Researcher: The target is the mercuric resistance operon regulatory protein, with this sequence: MKFRIGELADKCGVNKETIRYYERLGLIPEPERTEKGYRMYSQQTVDRLHFIKRMQELGFTLNEIDKLLGVVDRDEAKCRDMYDFTILKIEDIQRKIEDLKRIERMLMDLKERCPENKDIYECPIIETLMKK

The starting binder is a nanobody: EVKLVESGGGLVQPGGSLRLSCAASGSIYRLILMGWYRQTPGKQRDLVADIDSDLNTYYGDSVKGRFTISRDNTKNTVYLQMNSLKPEDTAVYYCYGLDSLNNLYWGQGTQVTVSS

The two are predicted to dock like this:
Amino acid sequence: MKFRIGELADKCGVNKETIRYYERLGLIPEPERTEKGYRMYSQQTVDRLHFIKRMQELGFTLNEIDKLLGVVDRDEAKCRDMYDFTILKIEDIQRKIEDLKRIERMLMDLKERCPENKDIYECPIIETLMKK
Amino acid sequence: EVKLVESGGGLVQPGGSLRLSCAASGSIYRLILMGWYRQTPGKQRDLVADIDSDLNTYYGDSVKGRFTISRDNTKNTVYLQMNSLKPEDTAVYYCYGLDSLNNLYWGQGTQVTVSS
Repeated sequence: MKFRIGELADKCGVNKETIRYYERLGLIPEPERTEKGYRMYSQQTVDRLHFIKRMQELGFTLNEIDKLLGVVDRDEAKCRDMYDFTILKIEDIQRKIEDLKRIERMLMDLKERCPENKDIYECPIIETLMKK
Repeated sequence: EVKLVESGGGLVQPGGSLRLSCAASGSIYRLILMGWYRQTPGKQRDLVADIDSDLNTYYGDSVKGRFTISRDNTKNTVYLQMNSLKPEDTAVYYCYGLDSLNNLYWGQGTQVTVSS
């Protein structure tokens, strides 16, 4: 089954601009064209976009996804080829978790300073967040 | 919510130059792609140029060699230097941005008019 760019965008929940950008980056293959020059995308491209989207939701950057797809696209790719990539991503995620915990602690401390039933104009939480 | 604010449009004679800028505000995430589309009345928006956060650039065929796009990642601002302007470049230029969650943002547009 083949899809025009608009149908692909709708099926994958992305914008046409996203599809064109991913195509230029090589994240998705260049599509076949009709006699009139229209792009026609396959079901395989739908599946690839869903994969890319899912990886982004998990916090992967497009550069990381490109490296991942480079491994997966090889004819002889094996699960072990993913091991080093996975280890590096786990370390990155752990660092982000620690950063988020630090932010949570800062916000909890600001919350404890907030006077009860205060005018929004005098809120130290807003004052602190707005200054930066 | 991300806001995109364009500036630098206007009226210029053929062969002249303009510099557009577009600043993103209100986002805690860096936009992965920023650039411009342009639109003449009754037509679809055409991609003019864009630049990603790694500074990879793309130019539409009609502007290649005449326009230069650049980006300041610390300010979330993109610039379009338009040289050797032609009457065919007359359009409303819309800044756009794409974030890492595939959200697409548009500016309000700025008019560029190239007329003798």

Numbering runs sequentially along each chain, without an antibody scheme. What does the site look like?

Modeller: It is mostly helical. Leu33 in the binder's CDR1 and Asp52 in CDR2 meet target Tyr21. Also in CDR2, Asp50 and Tyr58 engage target Arg24, and Asp54 hydrogen-bonds to target Asn63. CDR3 reaches the target's Asn15, Glu17, Tyr22 and Gln56, while framework Tyr37 also rests on Glu17. All structures and binding effects here are computed, with no experimental measurement behind them. Each variant is compared with the reference, meaning the best design so far.

Researcher: In CDR3, Tyr96 has no steady contact and Leu98 grazes target Thr18 and Tyr21. Does binding rise after Tyr96Phe/Leu98Ile?

Modeller: No, it is predicted to stay flat. Ile98 packs against target Glu17 and Phe96 finds no lasting partner, so these conservative substitutions seem merely to shift a contact.

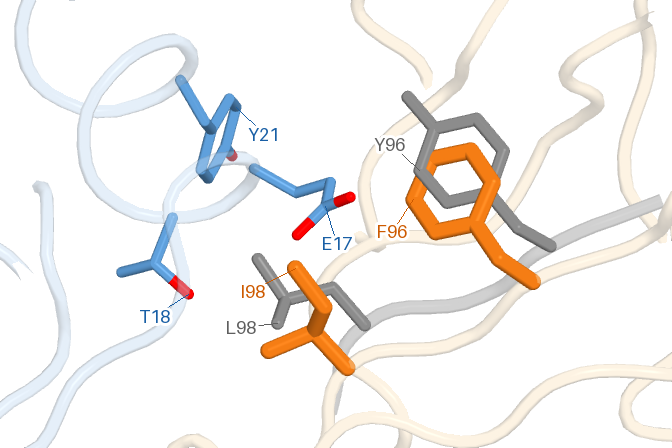
Leu98Ile and Tyr96Phe beside target Glu17, Thr18 and Tyr21, with old side chains gray, new ones orange and target residues blue. Only one of the repeated predictions is pictured each time, with dashes for its possible hydrogen bonds; the text counts only contacts that most of the models share.

Researcher: Asn56 in CDR2 has no regular partner. Will the target be bound less tightly after Asn56Asp?

Modeller: No, about equally tightly in the prediction. Asp56 also stays clear of the target, which probably makes the added charge immaterial.

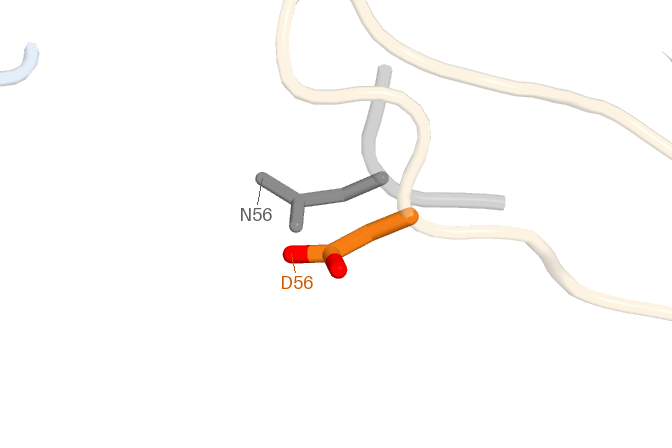
Asn56Asp, with no target residue near enough to draw.

Researcher: Tyr58 lies against target Arg24, and Leu98 brushes Thr18 and Tyr21. Does Tyr58Glu/Leu98Thr weaken or strengthen binding?

Modeller: It weakens predicted binding, and no reliable pose emerges. Glutamate could pair with arginine in principle, but both substitutions remove nonpolar surface, which may matter more.

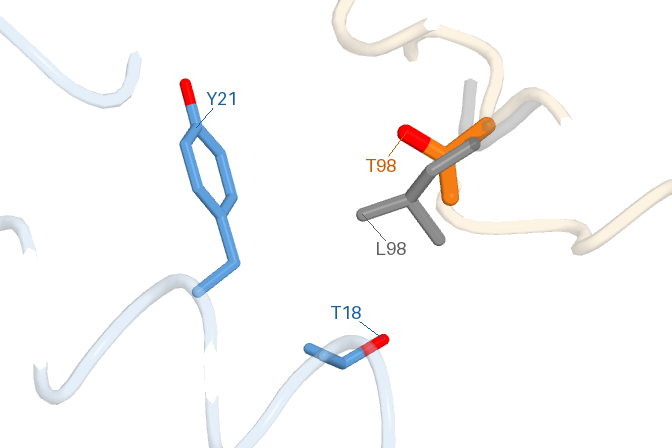
Leu98Thr overlaid on the reference pose, near target Thr18 and Tyr21.

Researcher: Does binding rise after Arg30Pro/Tyr96Phe/Leu104Gly? Arg30 in CDR1 and Tyr96 lack steady contacts, while Leu104 in CDR3 packs against target Asn15 and Glu17.

Modeller: No, computed binding stays level. Pro30 remains off the interface, Gly104 only skims Asn15, and Phe96 now meets Glu17, perhaps making up for the missing leucine.

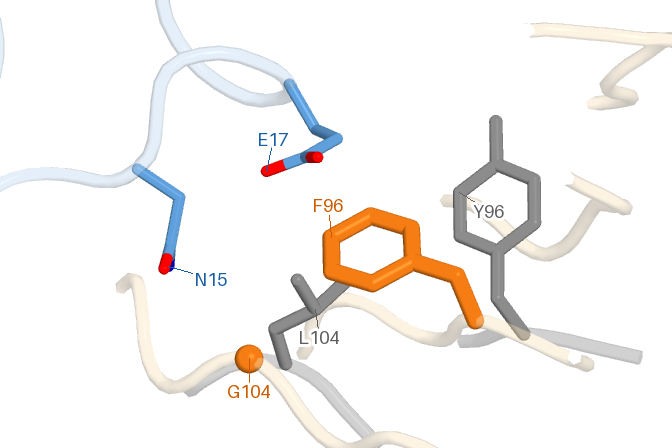
Leu104Gly and Tyr96Phe with target Asn15 and Glu17.

Researcher: Leu33 and Asp52 rest on target Tyr21, Asp52 also hydrogen-bonds to it, and Tyr58 covers Arg24. Is the target bound less tightly after Leu33Ile/Asp52Leu/Tyr58Gln?

Modeller: Yes, less tightly by prediction, with the placement uncertain. Leucine cannot make that side-chain hydrogen bond and glutamine lacks a ring to lay against arginine, but the effects cannot be separated.

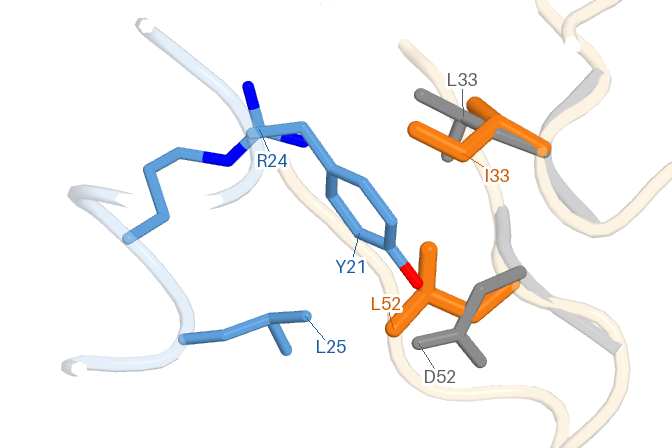
Asp52Leu and Leu33Ile superimposed on the reference pose, with target Tyr21, Arg24 and Leu25.

Researcher: Does Leu33Ile/Tyr58Trp/Asn103Gln weaken or strengthen binding? Leu33 meets target Tyr21, Tyr58 meets Arg24, and Asn103 in CDR3 just reaches Asn15.

Modeller: It is expected to weaken it, and the pose is unsettled. The chemistry changes little, so shape may be the issue: isoleucine branches nearer the backbone, and tryptophan needs more room.

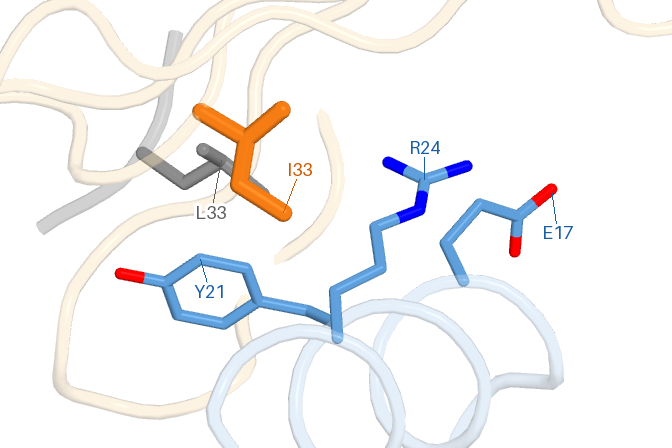
Leu33Ile with target Glu17, Tyr21 and Arg24.

Researcher: Leu33 and Asp52 both engage target Tyr21, while Leu98 only glances off it and Thr18. Does binding rise after Leu33Ala/Asp52Gly/Leu98Phe?

Modeller: No, the prediction is flat. Ala33 still packs on Tyr21, Gly52 hardly reaches it, and Phe98 lies against Thr18, Tyr21 and Tyr22. Binder Ile32, Leu47 and Asp50 gain packing on target Leu62, Arg24 and Tyr21 respectively, but binder Ser100 loses its backbone hydrogen bond to Gln56. Gains and losses apparently cancel.

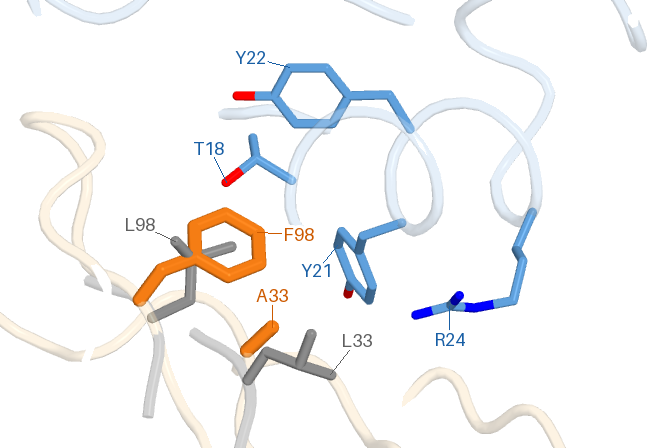
Leu98Phe and Leu33Ala with target Thr18, Tyr21, Tyr22 and Arg24.

Researcher: Asn102 in CDR3 hydrogen-bonds to target Tyr22 and Gln56, and through its backbone to Asn15. Leu104 covers Asn15 and Glu17. Is the target bound less tightly after Asn102Ser/Leu104Gly?

Modeller: No, far more tightly in the model, and this becomes the reference. Ser102 keeps the Tyr22 and Gln56 bonds, drops the Asn15 bond and packs against target Lys53, while Gly104 skims Asn15. Binder Tyr96 gains a hydrogen bond to Thr18, Leu98 packs on Tyr21 and Ile32 on Leu62, although Asp52 loses its hold on Tyr21. Smaller residues may let CDR3 settle closer. Gly104 came earlier in a neutral combination, so the credit belongs to the pair.

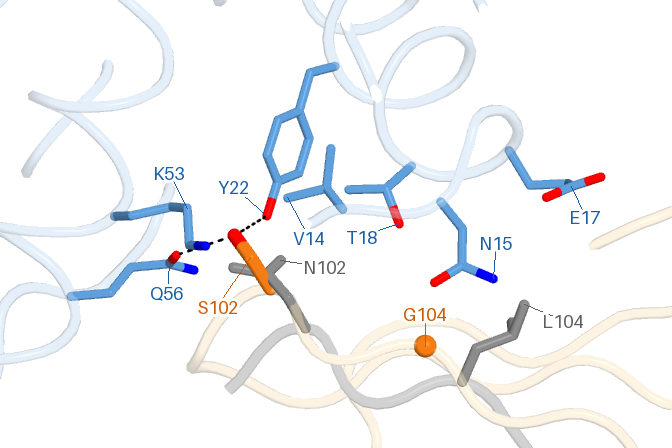
Asn102Ser and Leu104Gly with target Asn15, Glu17, Tyr22, Lys53 and Gln56.

Researcher: Leu31 in CDR1 and Thr57 in CDR2 have no steady partners, and Gly104 grazes target Asn15. Does Leu31Ile/Thr57Pro/Gly104Leu weaken or strengthen binding?

Modeller: It greatly weakens predicted binding, leaving no trustworthy pose. Restoring leucine may crowd CDR3, or proline may distort the CDR2 backbone.

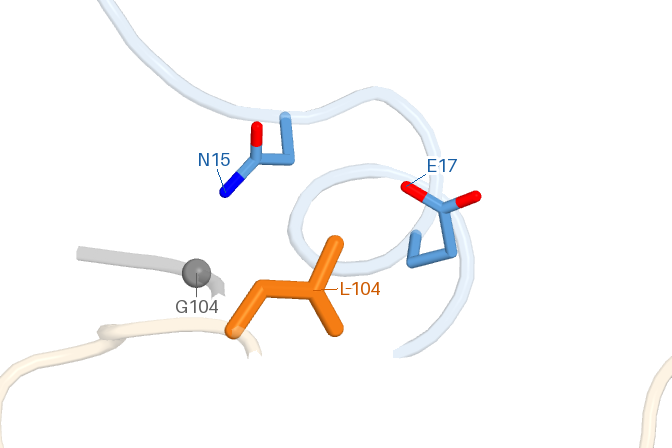
Gly104Leu with target Asn15 and Glu17.

Researcher: Asp50 forms a salt bridge with target Arg24, Asp52 brushes Tyr21, and the Ser100 backbone bonds to Gln56. Does binding rise after Asp50Thr/Asp52Met/Ser100Leu?

Modeller: No, it is predicted to fall sharply, without a dependable pose. Threonine cannot balance the arginine's charge, a plausible cause, though the two bulkier residues could contribute.

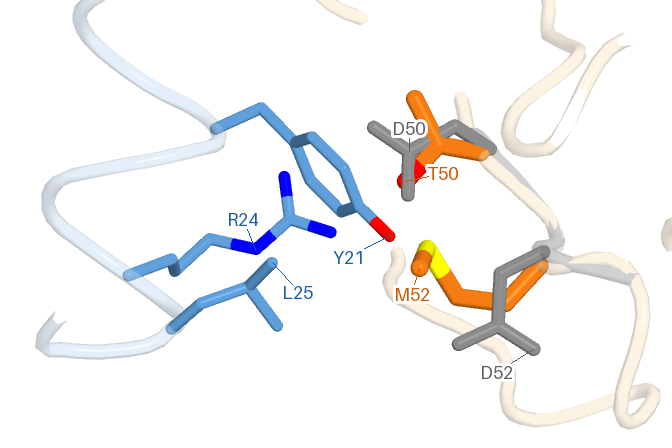
Asp52Met and Asp50Thr laid over the reference pose, with target Tyr21, Arg24 and Leu25.

Researcher: Leu33 sits against target Tyr21. Is the target bound less tightly after Leu33Tyr alone?

Modeller: Yes, much less tightly in the prediction, and the binder has no convincing placement. The larger ring may fit poorly with this particular set of neighbours.

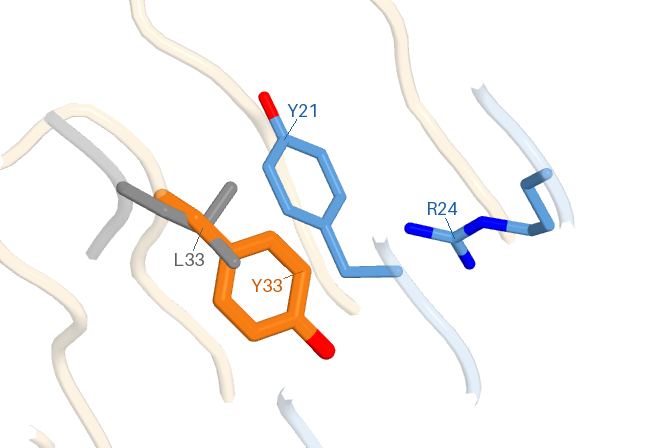
Leu33Tyr with target Tyr21 and Arg24.

Researcher: Asn56 still has no lasting contact. Does Asn56Arg weaken or strengthen binding?

Modeller: It weakens computed binding. Arg56 finds no steady partner either, and binder Asp52 regains its hydrogen bond to target Tyr21, so the contacts do not explain the drop.

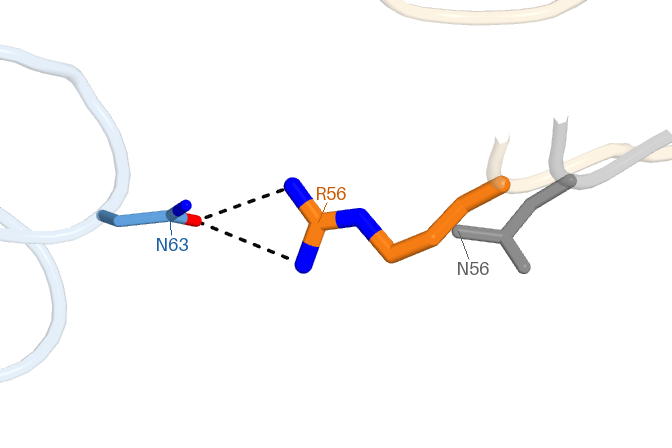
Asn56Arg with target Asn63.

Researcher: Tyr96 now packs against target Asn15 and Glu17 and hydrogen-bonds to Thr18. Does binding rise after Tyr96Phe?

Modeller: Yes, it is predicted to rise, making this the reference. Phe96 keeps the packing without the Thr18 bond, and the binder's Gly104 backbone gains a hydrogen bond to Asn15. The ring seems to matter more than the hydroxyl. The neutral variants containing Phe96 had other substitutions and still carried Asn102, so the benefit probably depends on context.

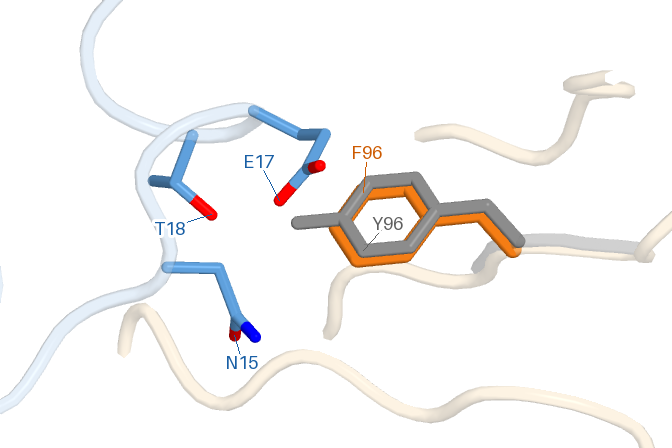
Tyr96Phe with target Asn15, Glu17 and Thr18.

Researcher: In CDR3, Asp99 has no regular contact, while Leu101 lies on target Gln56 and Glu57. Is the target bound less tightly after Asp99Met/Leu101Asn?

Modeller: Yes, less tightly as modelled. Met99 just brushes Gln56, and Asn101 hardly touches either residue. Binder Leu98 and Ser102 lose their contacts with target Tyr22, and Ser102 also leaves Lys53, suggesting that the loop as a whole loosens.

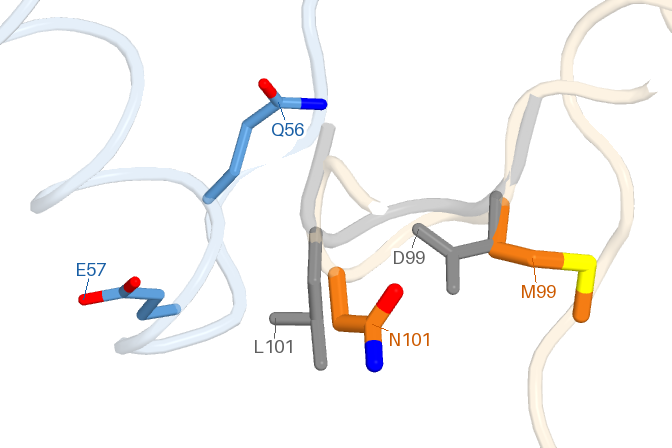
Leu101Asn and Asp99Met with target Gln56 and Glu57.

Researcher: Leu31 and Asn56 lack steady contacts, and Leu33 packs against target Tyr21. Does Leu31Ile/Leu33Tyr/Asn56Arg weaken or strengthen binding?

Modeller: It strengthens predicted binding, and all three substitutions enter the reference. Tyr33 packs on Tyr21, Arg56 lightly touches target Tyr21, Leu25 and Asn63, and binder Asp52 hydrogen-bonds to Tyr21. Ile31 stays off the interface. Tyr33 and Arg56 each hurt alone before Phe96 was adopted, so they may need each other, Ile31 or Phe96. The contacts cannot settle which.

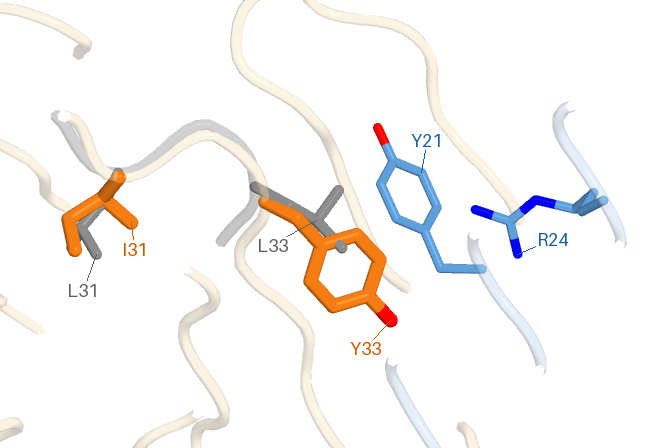
Leu33Tyr and Leu31Ile with target Tyr21 and Arg24.

Researcher: Tyr33 rests on target Tyr21, and Tyr58 on Arg24. Does binding rise after Tyr33His/Tyr58Arg?

Modeller: No, it falls steeply in the prediction, and no clear pose remains. Histidine offers a smaller, more polar ring, and Arg58 would put positive charge beside Arg24. Either could be responsible.

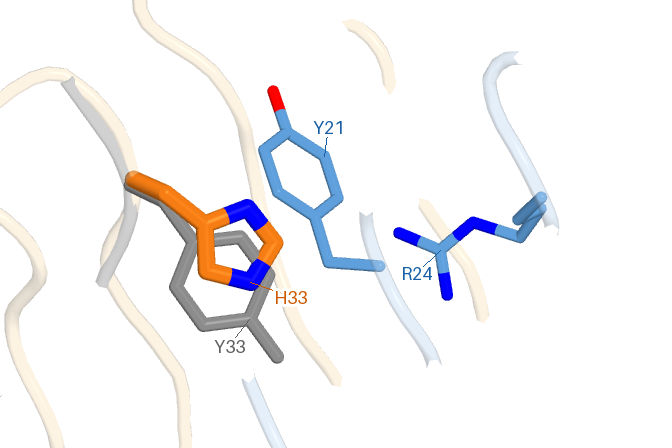
Tyr33His overlaid on the reference pose, with target Tyr21 and Arg24.

Researcher: Thr57 makes no steady contact. Is the target bound less tightly after Thr57Ile?

Modeller: No, about as tightly by prediction, and the reference stands. Ile57 also misses the target, and its similar branching probably preserves the backbone.

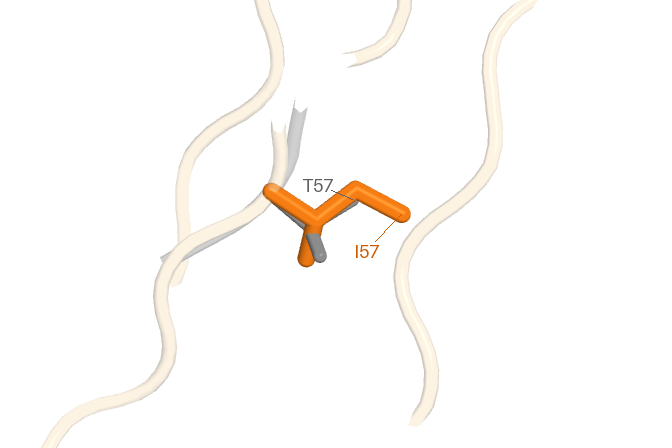
Thr57Ile, with no target residue within drawing range.

Researcher: Tyr29 in CDR1 has no steady partner, and Tyr33 meets target Tyr21. Ser102 bonds to Tyr22 and Gln56 and packs against Lys53. Does Tyr29Phe/Tyr33Leu/Ser102Thr weaken or strengthen binding?

Modeller: It is predicted to weaken it greatly, with the pose in doubt. Threonine's extra methyl may crowd a snug site, or this background may now depend on Tyr33.

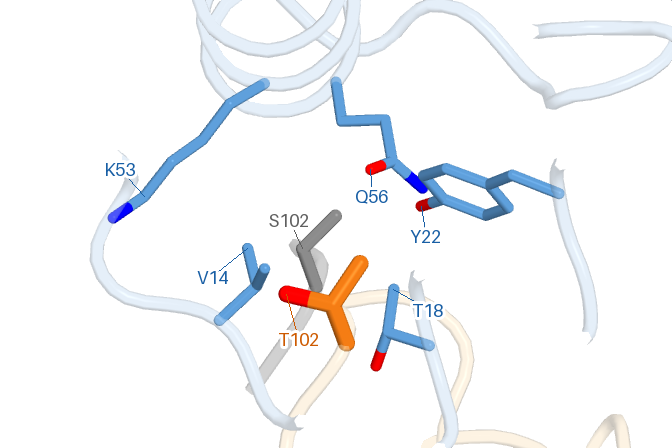
Ser102Thr with target Val14, Thr18, Tyr22, Lys53 and Gln56.

Researcher: Which design comes out best overall?

Modeller: The one carrying Leu31Ile/Leu33Tyr/Asn56Arg/Tyr96Phe/Asn102Ser/Leu104Gly. It is predicted to bind far better than the start, with moderate confidence in its interface. Its sequence is: EVKLVESGGGLVQPGGSLRLSCAASGSIYRIIYMGWYRQTPGKQRDLVADIDSDLRTYYGDSVKGRFTISRDNTKNTVYLQMNSLKPEDTAVYYCFGLDSLSNGYWGQGTQVTVSS

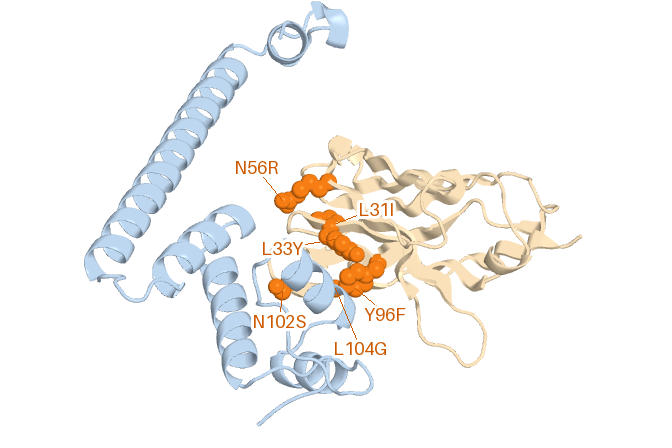
The whole final complex, with the target pale blue, the binder pale orange and side chains that differ from the start as orange spheres.

Researcher: What does this target want from a binder?

Modeller: The predictions favor ring and nonpolar packing around target Tyr21, supplied by binder Tyr33 and Leu98, with a hydrogen bond from Asp52. Tyr33 is favored only in combination, here with Ile31, Arg56 and Phe96. Target Arg24 suits an acid at binder position 50 and tyrosine at 58. Every variant replacing either fared worse, though always alongside other substitutions.

In CDR3 they favor a small hydrogen-bonding serine at 102, facing target Tyr22, Lys53 and Gln56, paired with glycine at 104. Phenylalanine at 96 covers target Asn15 and Glu17, the latter also packed by framework Tyr37 and Trp106. Leu101 and the Ser100 backbone hold target Gln56, and Ile32 supplies nonpolar contact with target Leu62.

They argue against combinations that add bulk at 102 or 104, make 98 or 101 polar, or remove the acid or ring facing Arg24. They also caution against assuming that a substitution behaves the same way once its neighbours change.